# Changing a minibinder against a bacterial CGGC domain-containing protein

The target was a bacterial CGGC domain-containing protein, or possibly one domain of it: MNIAVLSCKNIKDETCLGCQRCLMAFDKKEGEFERYKGTDAKLRALLHCGGCPGTSPIIRLVNLKAWMGLTKETIDVIHIGTCLLDNCPYKDTIISKVKAKAGVEVIEGSHPYRPADIFGA

The starting design was a minibinder of 84 residues: SFLMEHLNLFLKRFGAERFNLVKIEDHYATLQLKEDLSIYVFIIADDSDPDEPILGIPYDELFFNDKSPESVVEKVAYEVKALN

Predicted structure:
Amino acid sequence: MNIAVLSCKNIKDETCLGCQRCLMAFDKKEGEFERYKGTDAKLRALLHCGGCPGTSPIIRLVNLKAWMGLTKETIDVIHIGTCLLDNCPYKDTIISKVKAKAGVEVIEGSHPYRPADIFGA
Amino acid sequence: SFLMEHLNLFLKRFGAERFNLVKIEDHYATLQLKEDLSIYVFIIADDSDPDEPILGIPYDELFFNDKSPESVVEKVAYEVKALN
């Protein structure tokens, strides 16, 4: 089972430093990746939306399919990254387009690591 | 088809004899440059959503997309001098 995560471009390399939190959560099978405990699921791709307002998520998924097709592999599940869900004002449109075009299961969420409020907790 | 239109324009512009046609799928075709077998060119075309037609050619670190096959091919010609 091959897993991809669609992340927010603005967060992917700025605060997550190459999606470190998703890589860690997948290794530990935490958050939405808990469903992969006891499986041989592999995290095969971490890609971004193309930039606000989600300029190229679909064509980036097709590009991923094209690369994986060279080794006769495909993506089985797409996760919408926690970074996108929590922070993207365009998330509803992006998720709707991905669900309409992907042809595979789309799960909203990835890692569970959300910081506490600075002034409230 | 929309994919075949895009693929044929690319091959006409850059020379079909320069490429191996590796694969044709529903939304993309894969070409391999004969001069360097490590270089793949993906011709991406999907008009199943009339509001968001998908046209693009990822090439190496570059990614070319536009609303028409002619415009995408001209972007590639302008930016990728090795193909000219």

The site lay on helices of the target. Its nonpolar residues were Ile58, Ile59, Val62, Ala66, Trp67 and Leu70. Among them sat the polar Thr55, Ser56 and Asn63, while Arg60, Lys65, Lys97 and Lys101 supplied positive charge.

All structures and outcomes here were computed, and none was measured. Each step changed the best design so far, called the incumbent, and was judged against it. The first incumbent was the starting design, which could not be placed on the target with confidence.

## Step 1: Glutamine in place of Phe42, tyrosine in place of Glu52

Glutamine in place of Phe42 on the binder's third strand, together with tyrosine in place of Glu52 in a loop, was a predicted loss. The pair removed an aromatic ring at one position and exchanged a negative charge for a ring at the other. Neither design had a reliable placement, so contacts could not explain the result, and neither change could be singled out. Both were dropped.

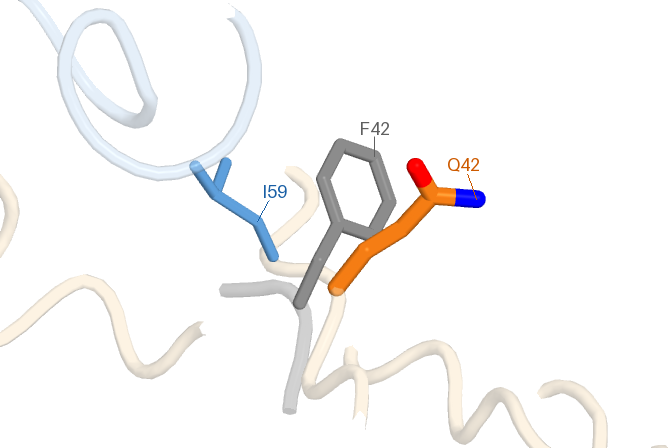
Glutamine in place of binder Phe42 near target Ile59, with the old binder laid onto the new pose, the old side chain gray, the new one orange and target residues blue. Dashes in these pictures mark polar contacts in a single prediction; the text goes by what most predictions agree on, which may be fewer bonds.

## Step 2: Leucine in place of Phe63

Leucine in place of Phe63, on the binder's fifth strand, was expected to hurt. The position stayed hydrophobic, but a flat ring gave way to a smaller, branched side chain. With the binding geometry uncertain before and after, the cause was unclear. The starting design remained the incumbent.

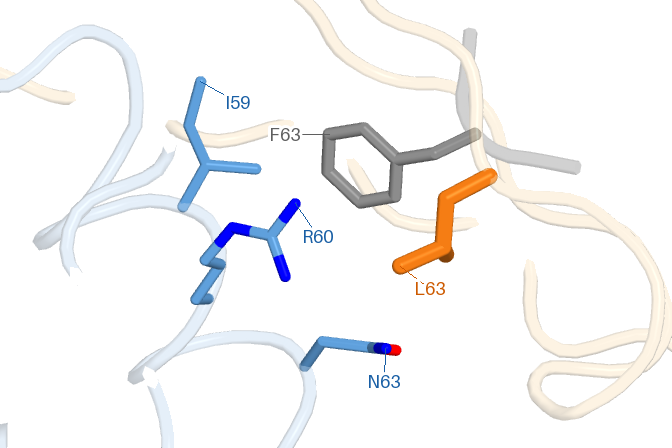
Leucine in place of binder Phe63, with target Ile59, Arg60 and Asn63.

## Step 3: Glycine in place of Ser48

With glycine in place of Ser48 in a loop, the design was expected to be a weaker binder. Glycine lacks serine's hydroxyl and gives the backbone more freedom, so it may have loosened the loop, although there were no trustworthy contacts to support that idea. Serine stayed.

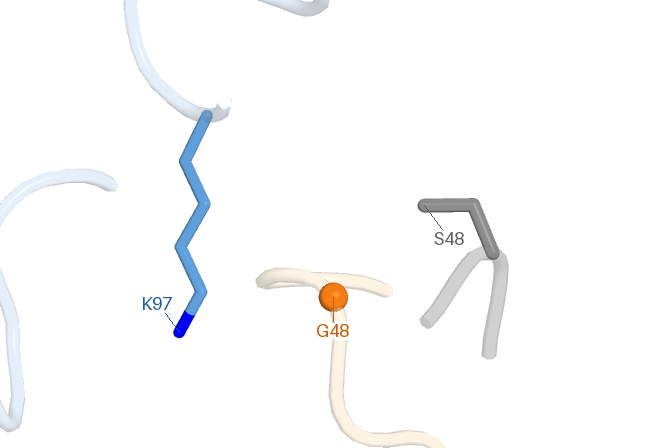
Glycine in place of binder Ser48 near target Lys97, with the old binder laid onto the new pose.

## Step 4: Isoleucine in place of Phe42

Isoleucine in place of the binder's Phe42 brought a predicted loss and was discarded. Isoleucine is hydrophobic and generally suits a strand, so those properties alone were apparently not enough here. The size or shape of the ring may have mattered, but neither design docked clearly enough to tell.

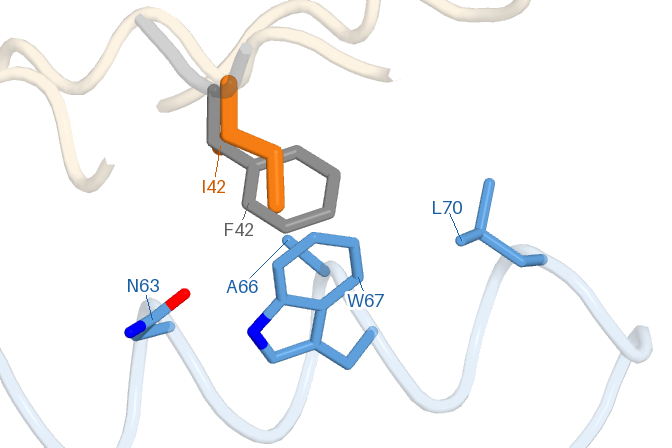
Isoleucine in place of binder Phe42, with target Asn63, Ala66, Trp67 and Leu70.

## Step 5: Threonine in place of Phe42, leucine in place of Ile54

Threonine in place of Phe42, combined with leucine in place of Ile54 on the binder's fourth strand, was expected to hurt. Threonine is smaller and more polar than phenylalanine, whereas leucine differs from isoleucine only in where it branches. The complex remained uncertain, and the loss could not be divided between the changes. Neither was kept.

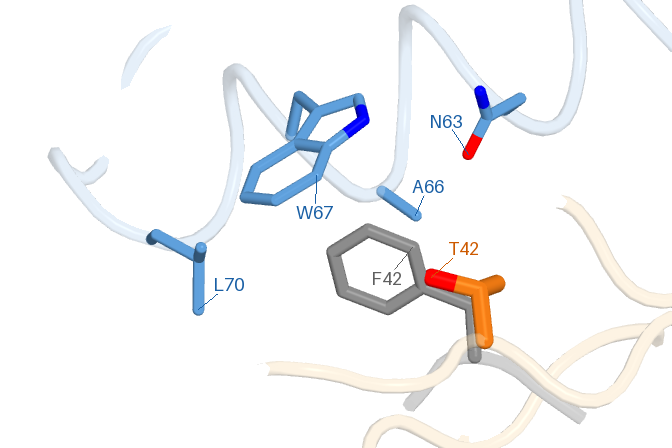
Threonine in place of binder Phe42, with target Asn63, Ala66, Trp67 and Leu70.

## Step 6: Tyrosine in place of Lys23

Putting tyrosine in place of Lys23, on the binder's first strand, gave a predicted loss. A flexible, positively charged side chain became a neutral aromatic one, but there was no dependable interface from which to read a cause. The incumbent kept its lysine.

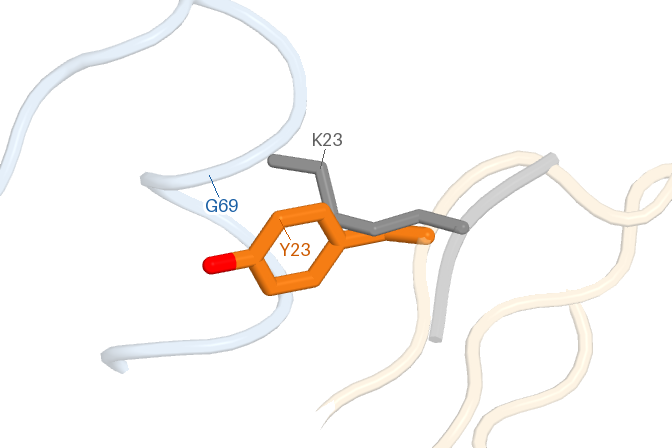
Tyrosine in place of binder Lys23, with target Gly69.

## Step 7: Glutamate in place of Ser71

The variant with glutamate in place of Ser71, in its second helix, was expected to be a weaker binder and was set aside. Glutamate usually suits helices, and its charge was opposite to that of the site, yet those general advantages did not translate into a gain. No reliable contacts were available to say why.

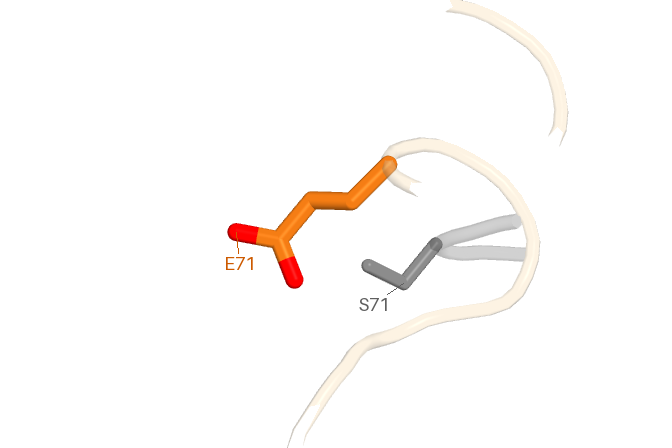
Glutamate in place of binder Ser71, with no target residue close enough to be drawn.

## Step 8: Histidine in place of Phe42

Histidine in place of the binder's Phe42 was expected to hurt. It preserved a flat ring, though a smaller and more polar one. Read alongside the isoleucine result, this suggested that the position favored a side chain that was both large and nonpolar. The placement was still unresolved, and phenylalanine stayed.

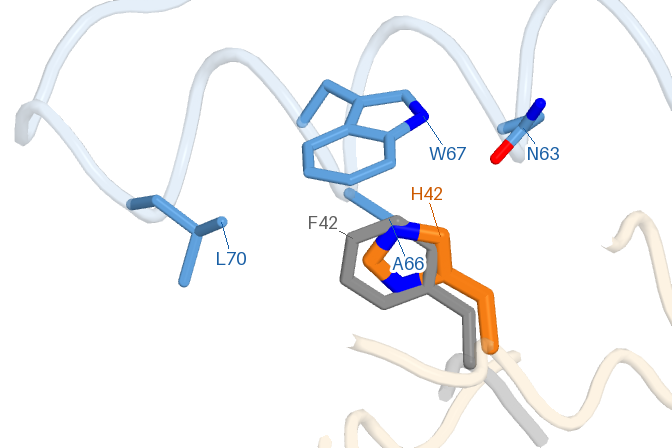
Histidine in place of binder Phe42, with target Asn63, Ala66, Trp67 and Leu70.

## Step 9: Aspartate in place of Glu52

Aspartate in place of the binder's Glu52 left predicted binding about the same. The change shortened a loop side chain by one carbon and preserved its charge, which may be why it mattered so little. Neither version settled convincingly on the target, and the starting design remained the incumbent.

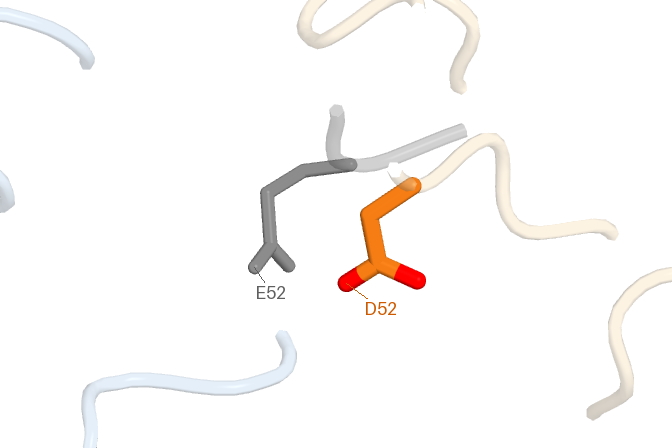
Aspartate in place of binder Glu52, with the old binder laid onto the new pose and no target residue close enough to be drawn.

## Step 10: Asparagine in place of Pro58

Asparagine in place of Pro58, on the binder's fourth strand, was a predicted gain. Where the incumbent had lacked a credible placement, the variant had one, in which Asn58 hydrogen-bonded to target Asn63 and rested against both that residue and target Trp67.

Two effects may have contributed. Asparagine's amide can both donate and accept hydrogen bonds, making it a natural partner for another asparagine. Proline also lacks a backbone amide hydrogen and often disrupts strand pairing, so its removal may have steadied the sheet. This variant became the incumbent.

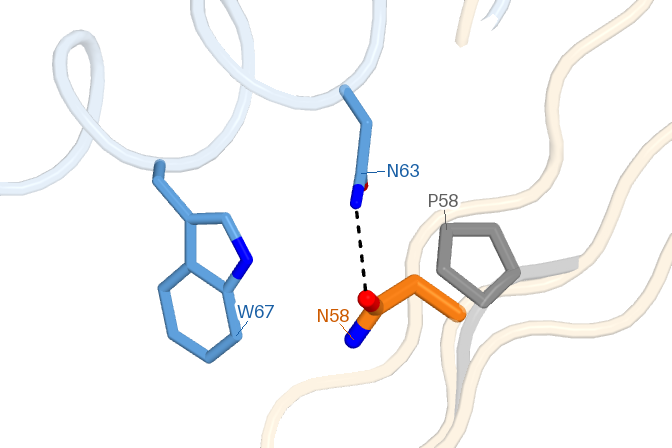
Asparagine in place of binder Pro58, with target Asn63 and Trp67.

## Step 11: Arginine in place of His27

Arginine in place of His27, in a binder loop, was expected to make little difference. Histidine had only grazed target Val62, whereas arginine lay more fully against it. The extra contact may have been offset by the cost of restraining a long, charged side chain beside a nonpolar one. The incumbent kept histidine.

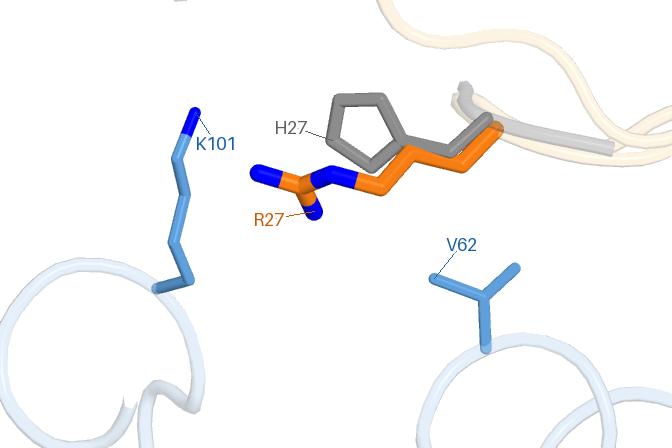
Arginine in place of binder His27, with target Val62 and Lys101.

## Step 12: Leucine in place of Phe63, alongside Asn58

Leucine in place of Phe63, now in a binder carrying Asn58, produced a large predicted gain. Leucine met the same target residues as phenylalanine had, Ile59 and Asn63, and the new contacts appeared elsewhere. Binder Asp46 came against target Ile59, binder Asp47 formed a salt bridge with target Lys101, and binder Ser48 reached target Lys97.

The smaller side chain may have let the binder settle so that this stretch could engage. The same change had been a predicted loss in step 2, when position 58 was still proline, so its value depended on the surrounding design. Leu63 was carried forward with Asn58.

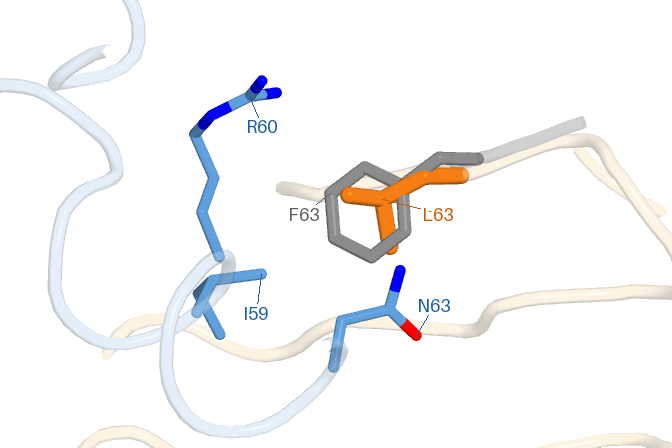
Leucine in place of binder Phe63, with target Ile59, Arg60 and Asn63.

## Step 13: Valine in place of Ile44

With valine in place of Ile44 on the third strand, the design was expected to be a weaker binder. Isoleucine had spanned target Ile59, Val62 and Asn63. Valine, one carbon smaller, no longer reached Asn63, and binder Ser48 also parted from target Lys97. The extra carbon probably helped fill the space against the helix. Isoleucine was retained.

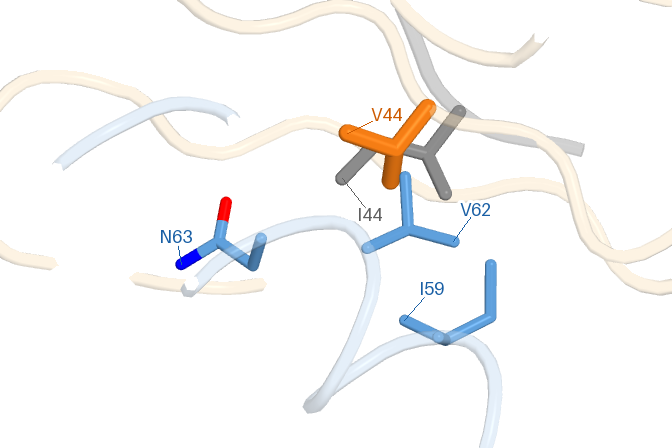
Valine in place of binder Ile44, with target Ile59, Val62 and Asn63.

## Step 14: Serine in place of Phe42, glutamine in place of Asn65

Serine in place of Phe42, with glutamine in place of Asn65 on the binder's fifth strand, was expected to hurt badly. Phenylalanine had covered the nonpolar patch of target Ala66, Trp67 and Leu70, while serine merely brushed target Asn63 and Ala66. Binder Asn65 had lightly touched target Ser56 and Ile59, and the longer glutamine hydrogen-bonded to the backbone of target Thr55. Elsewhere, binder Asn58 gained a hydrogen bond to target Trp67, and binder Leu63 shifted from target Asn63 to Arg60.

The new hydrogen bonds evidently did not compensate. Uncovering the nonpolar patch was a plausible cause, consistent with the earlier losses at position 42, but this step did not separate the two changes. Both were dropped.

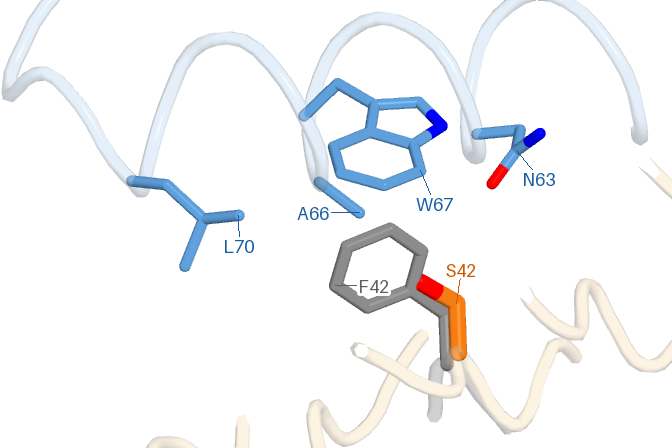
Serine in place of binder Phe42, with target Asn63, Ala66, Trp67 and Leu70.

## Step 15: Asparagine in place of Asp46, valine in place of Asn65

Asparagine in place of Asp46 on the binder's third strand, together with valine in place of Asn65, brought a large predicted loss. Binder Asp46 had sat against target Ile58 and Ile59, and binder Asn65 had skimmed target Ser56 and Ile59. Afterward, the binder could no longer be positioned reliably. The missing charge at position 46, the missing amide at position 65, or both could have been responsible. The incumbent stood.

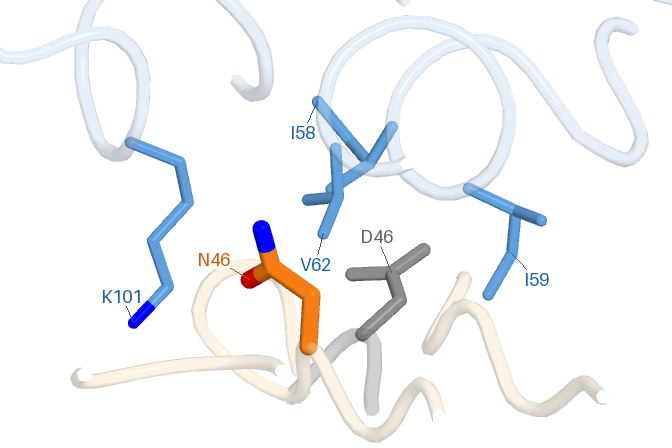
Asparagine in place of binder Asp46 near target Ile58, Ile59, Val62 and Lys101, with the variant laid onto the earlier design's pose.

## Step 16: Leucine in place of Asp47

Leucine in place of Asp47, in a binder loop, was expected to hurt. Aspartate had paired with the positive charge of target Lys101, whereas leucine found no lasting partner. Binder His27 also lost contact with target Val62, as did binder Asp46 with target Ile58 and Ile59.

In exchange, binder Tyr40 met target Trp67, and binder Glu52 formed a salt bridge with target Lys97, but these were not enough. The original salt bridge may have held the neighboring contacts in position. Aspartate stayed.

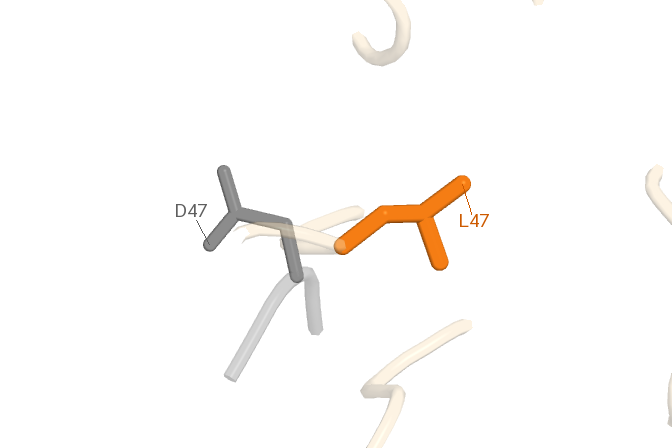
Leucine in place of binder Asp47, with the old binder laid onto the new pose and no target residue close enough to be drawn.

## Step 17: Tyrosine in place of Leu55

The design with tyrosine in place of Leu55, on its fourth strand, was expected to be a stronger binder. Both side chains made only glancing contact with target Ile59, and binder Leu63 lost its contact with that residue. The contacts therefore did not explain the gain. Tyr55 joined Asn58 and Leu63 in the incumbent.

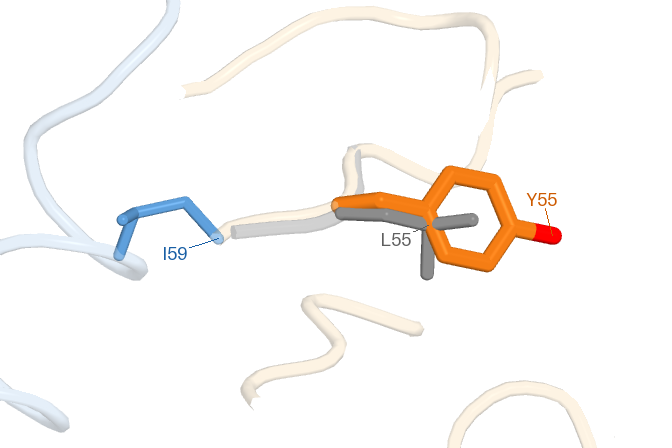
Tyrosine in place of binder Leu55, with target Ile59.

## Step 18: Leucine in place of His27, phenylalanine in place of Tyr28

Leucine in place of His27 in a loop, with phenylalanine in place of Tyr28 on the binder's second strand, was expected to help. Histidine had by now come to rest against target Val62, and leucine kept that contact while also reaching target Lys101. Phenylalanine lay against target Val62, Lys65 and Ala66, just as tyrosine had. Nearby, binder Glu25 gained a salt bridge with target Lys65.

Both changes reduced polarity, which plausibly suited a surface made of valine, alanine and the hydrocarbon stems of lysines. Neither was tested alone, so the credit belonged to the pair, and both were kept.

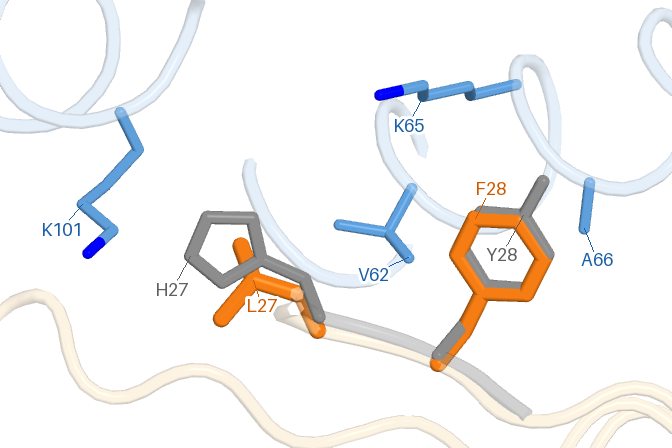
Leucine in place of binder His27 and phenylalanine in place of binder Tyr28, with target Val62, Lys65, Ala66 and Lys101.

## The resulting design

The best design overall came from step 18: SFLMEHLNLFLKRFGAERFNLVKIEDLFATLQLKEDLSIYVFIIADDSDPDEPIYGINYDELLFNDKSPESVVEKVAYEVKALN

It differed from the start in carrying Leu27, Phe28, Tyr55, Asn58 and Leu63. It was expected to be a far stronger binder, and its interface was predicted with confidence.

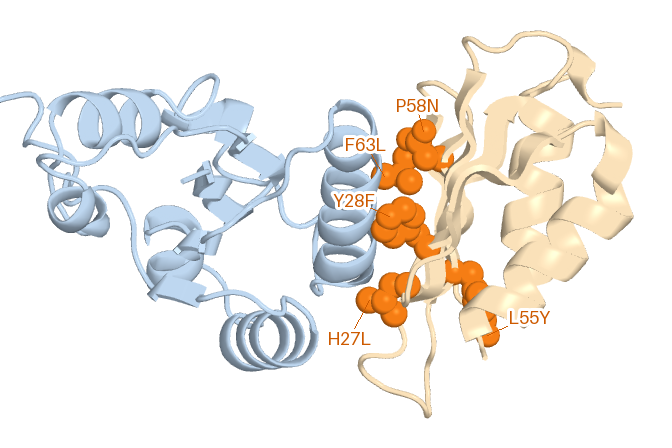
The whole final complex, with the target pale blue, the binder pale orange and the side chains that differ from the start shown as orange spheres.

## What the predictions favored against this target

The predictions favored a set of binder strands presenting nonpolar side chains to the target's helical surface. Binder Phe42 supplied a large aromatic ring over target Ala66, Trp67 and Leu70, and binder Ile44 supplied enough aliphatic bulk to span target Ile59, Val62 and Asn63. The binder's nonpolar Leu27 and Phe28 met target Val62, while its Ile54 lay against target Thr55 and Ile59. Leucine was preferred to phenylalanine at binder position 63 only once Asn58 was present, and tyrosine was preferred to leucine at position 55 for reasons that remained unclear.

The favored polar side chains had specific partners. Binder Asn58 offered an amide to target Asn63, and the acidic binder residues Asp47 and Glu25 paired with target Lys101 and Lys65, respectively. Binder Asp46, Ser48, Tyr40 and Asn65 completed the interface.

The predictions argued against proline at binder position 58, smaller or more polar replacements for Phe42, shortening Ile44, and exchanging the charge of Asp47 for a hydrophobic side chain. They also disfavored glycine at position 48 in the starting design and, strongly, the combination of asparagine at 46 with valine at 65. Overall, they favored keeping the target's nonpolar patch well covered, giving its Asn63 a hydrogen-bond partner and placing acidic side chains within reach of its lysines.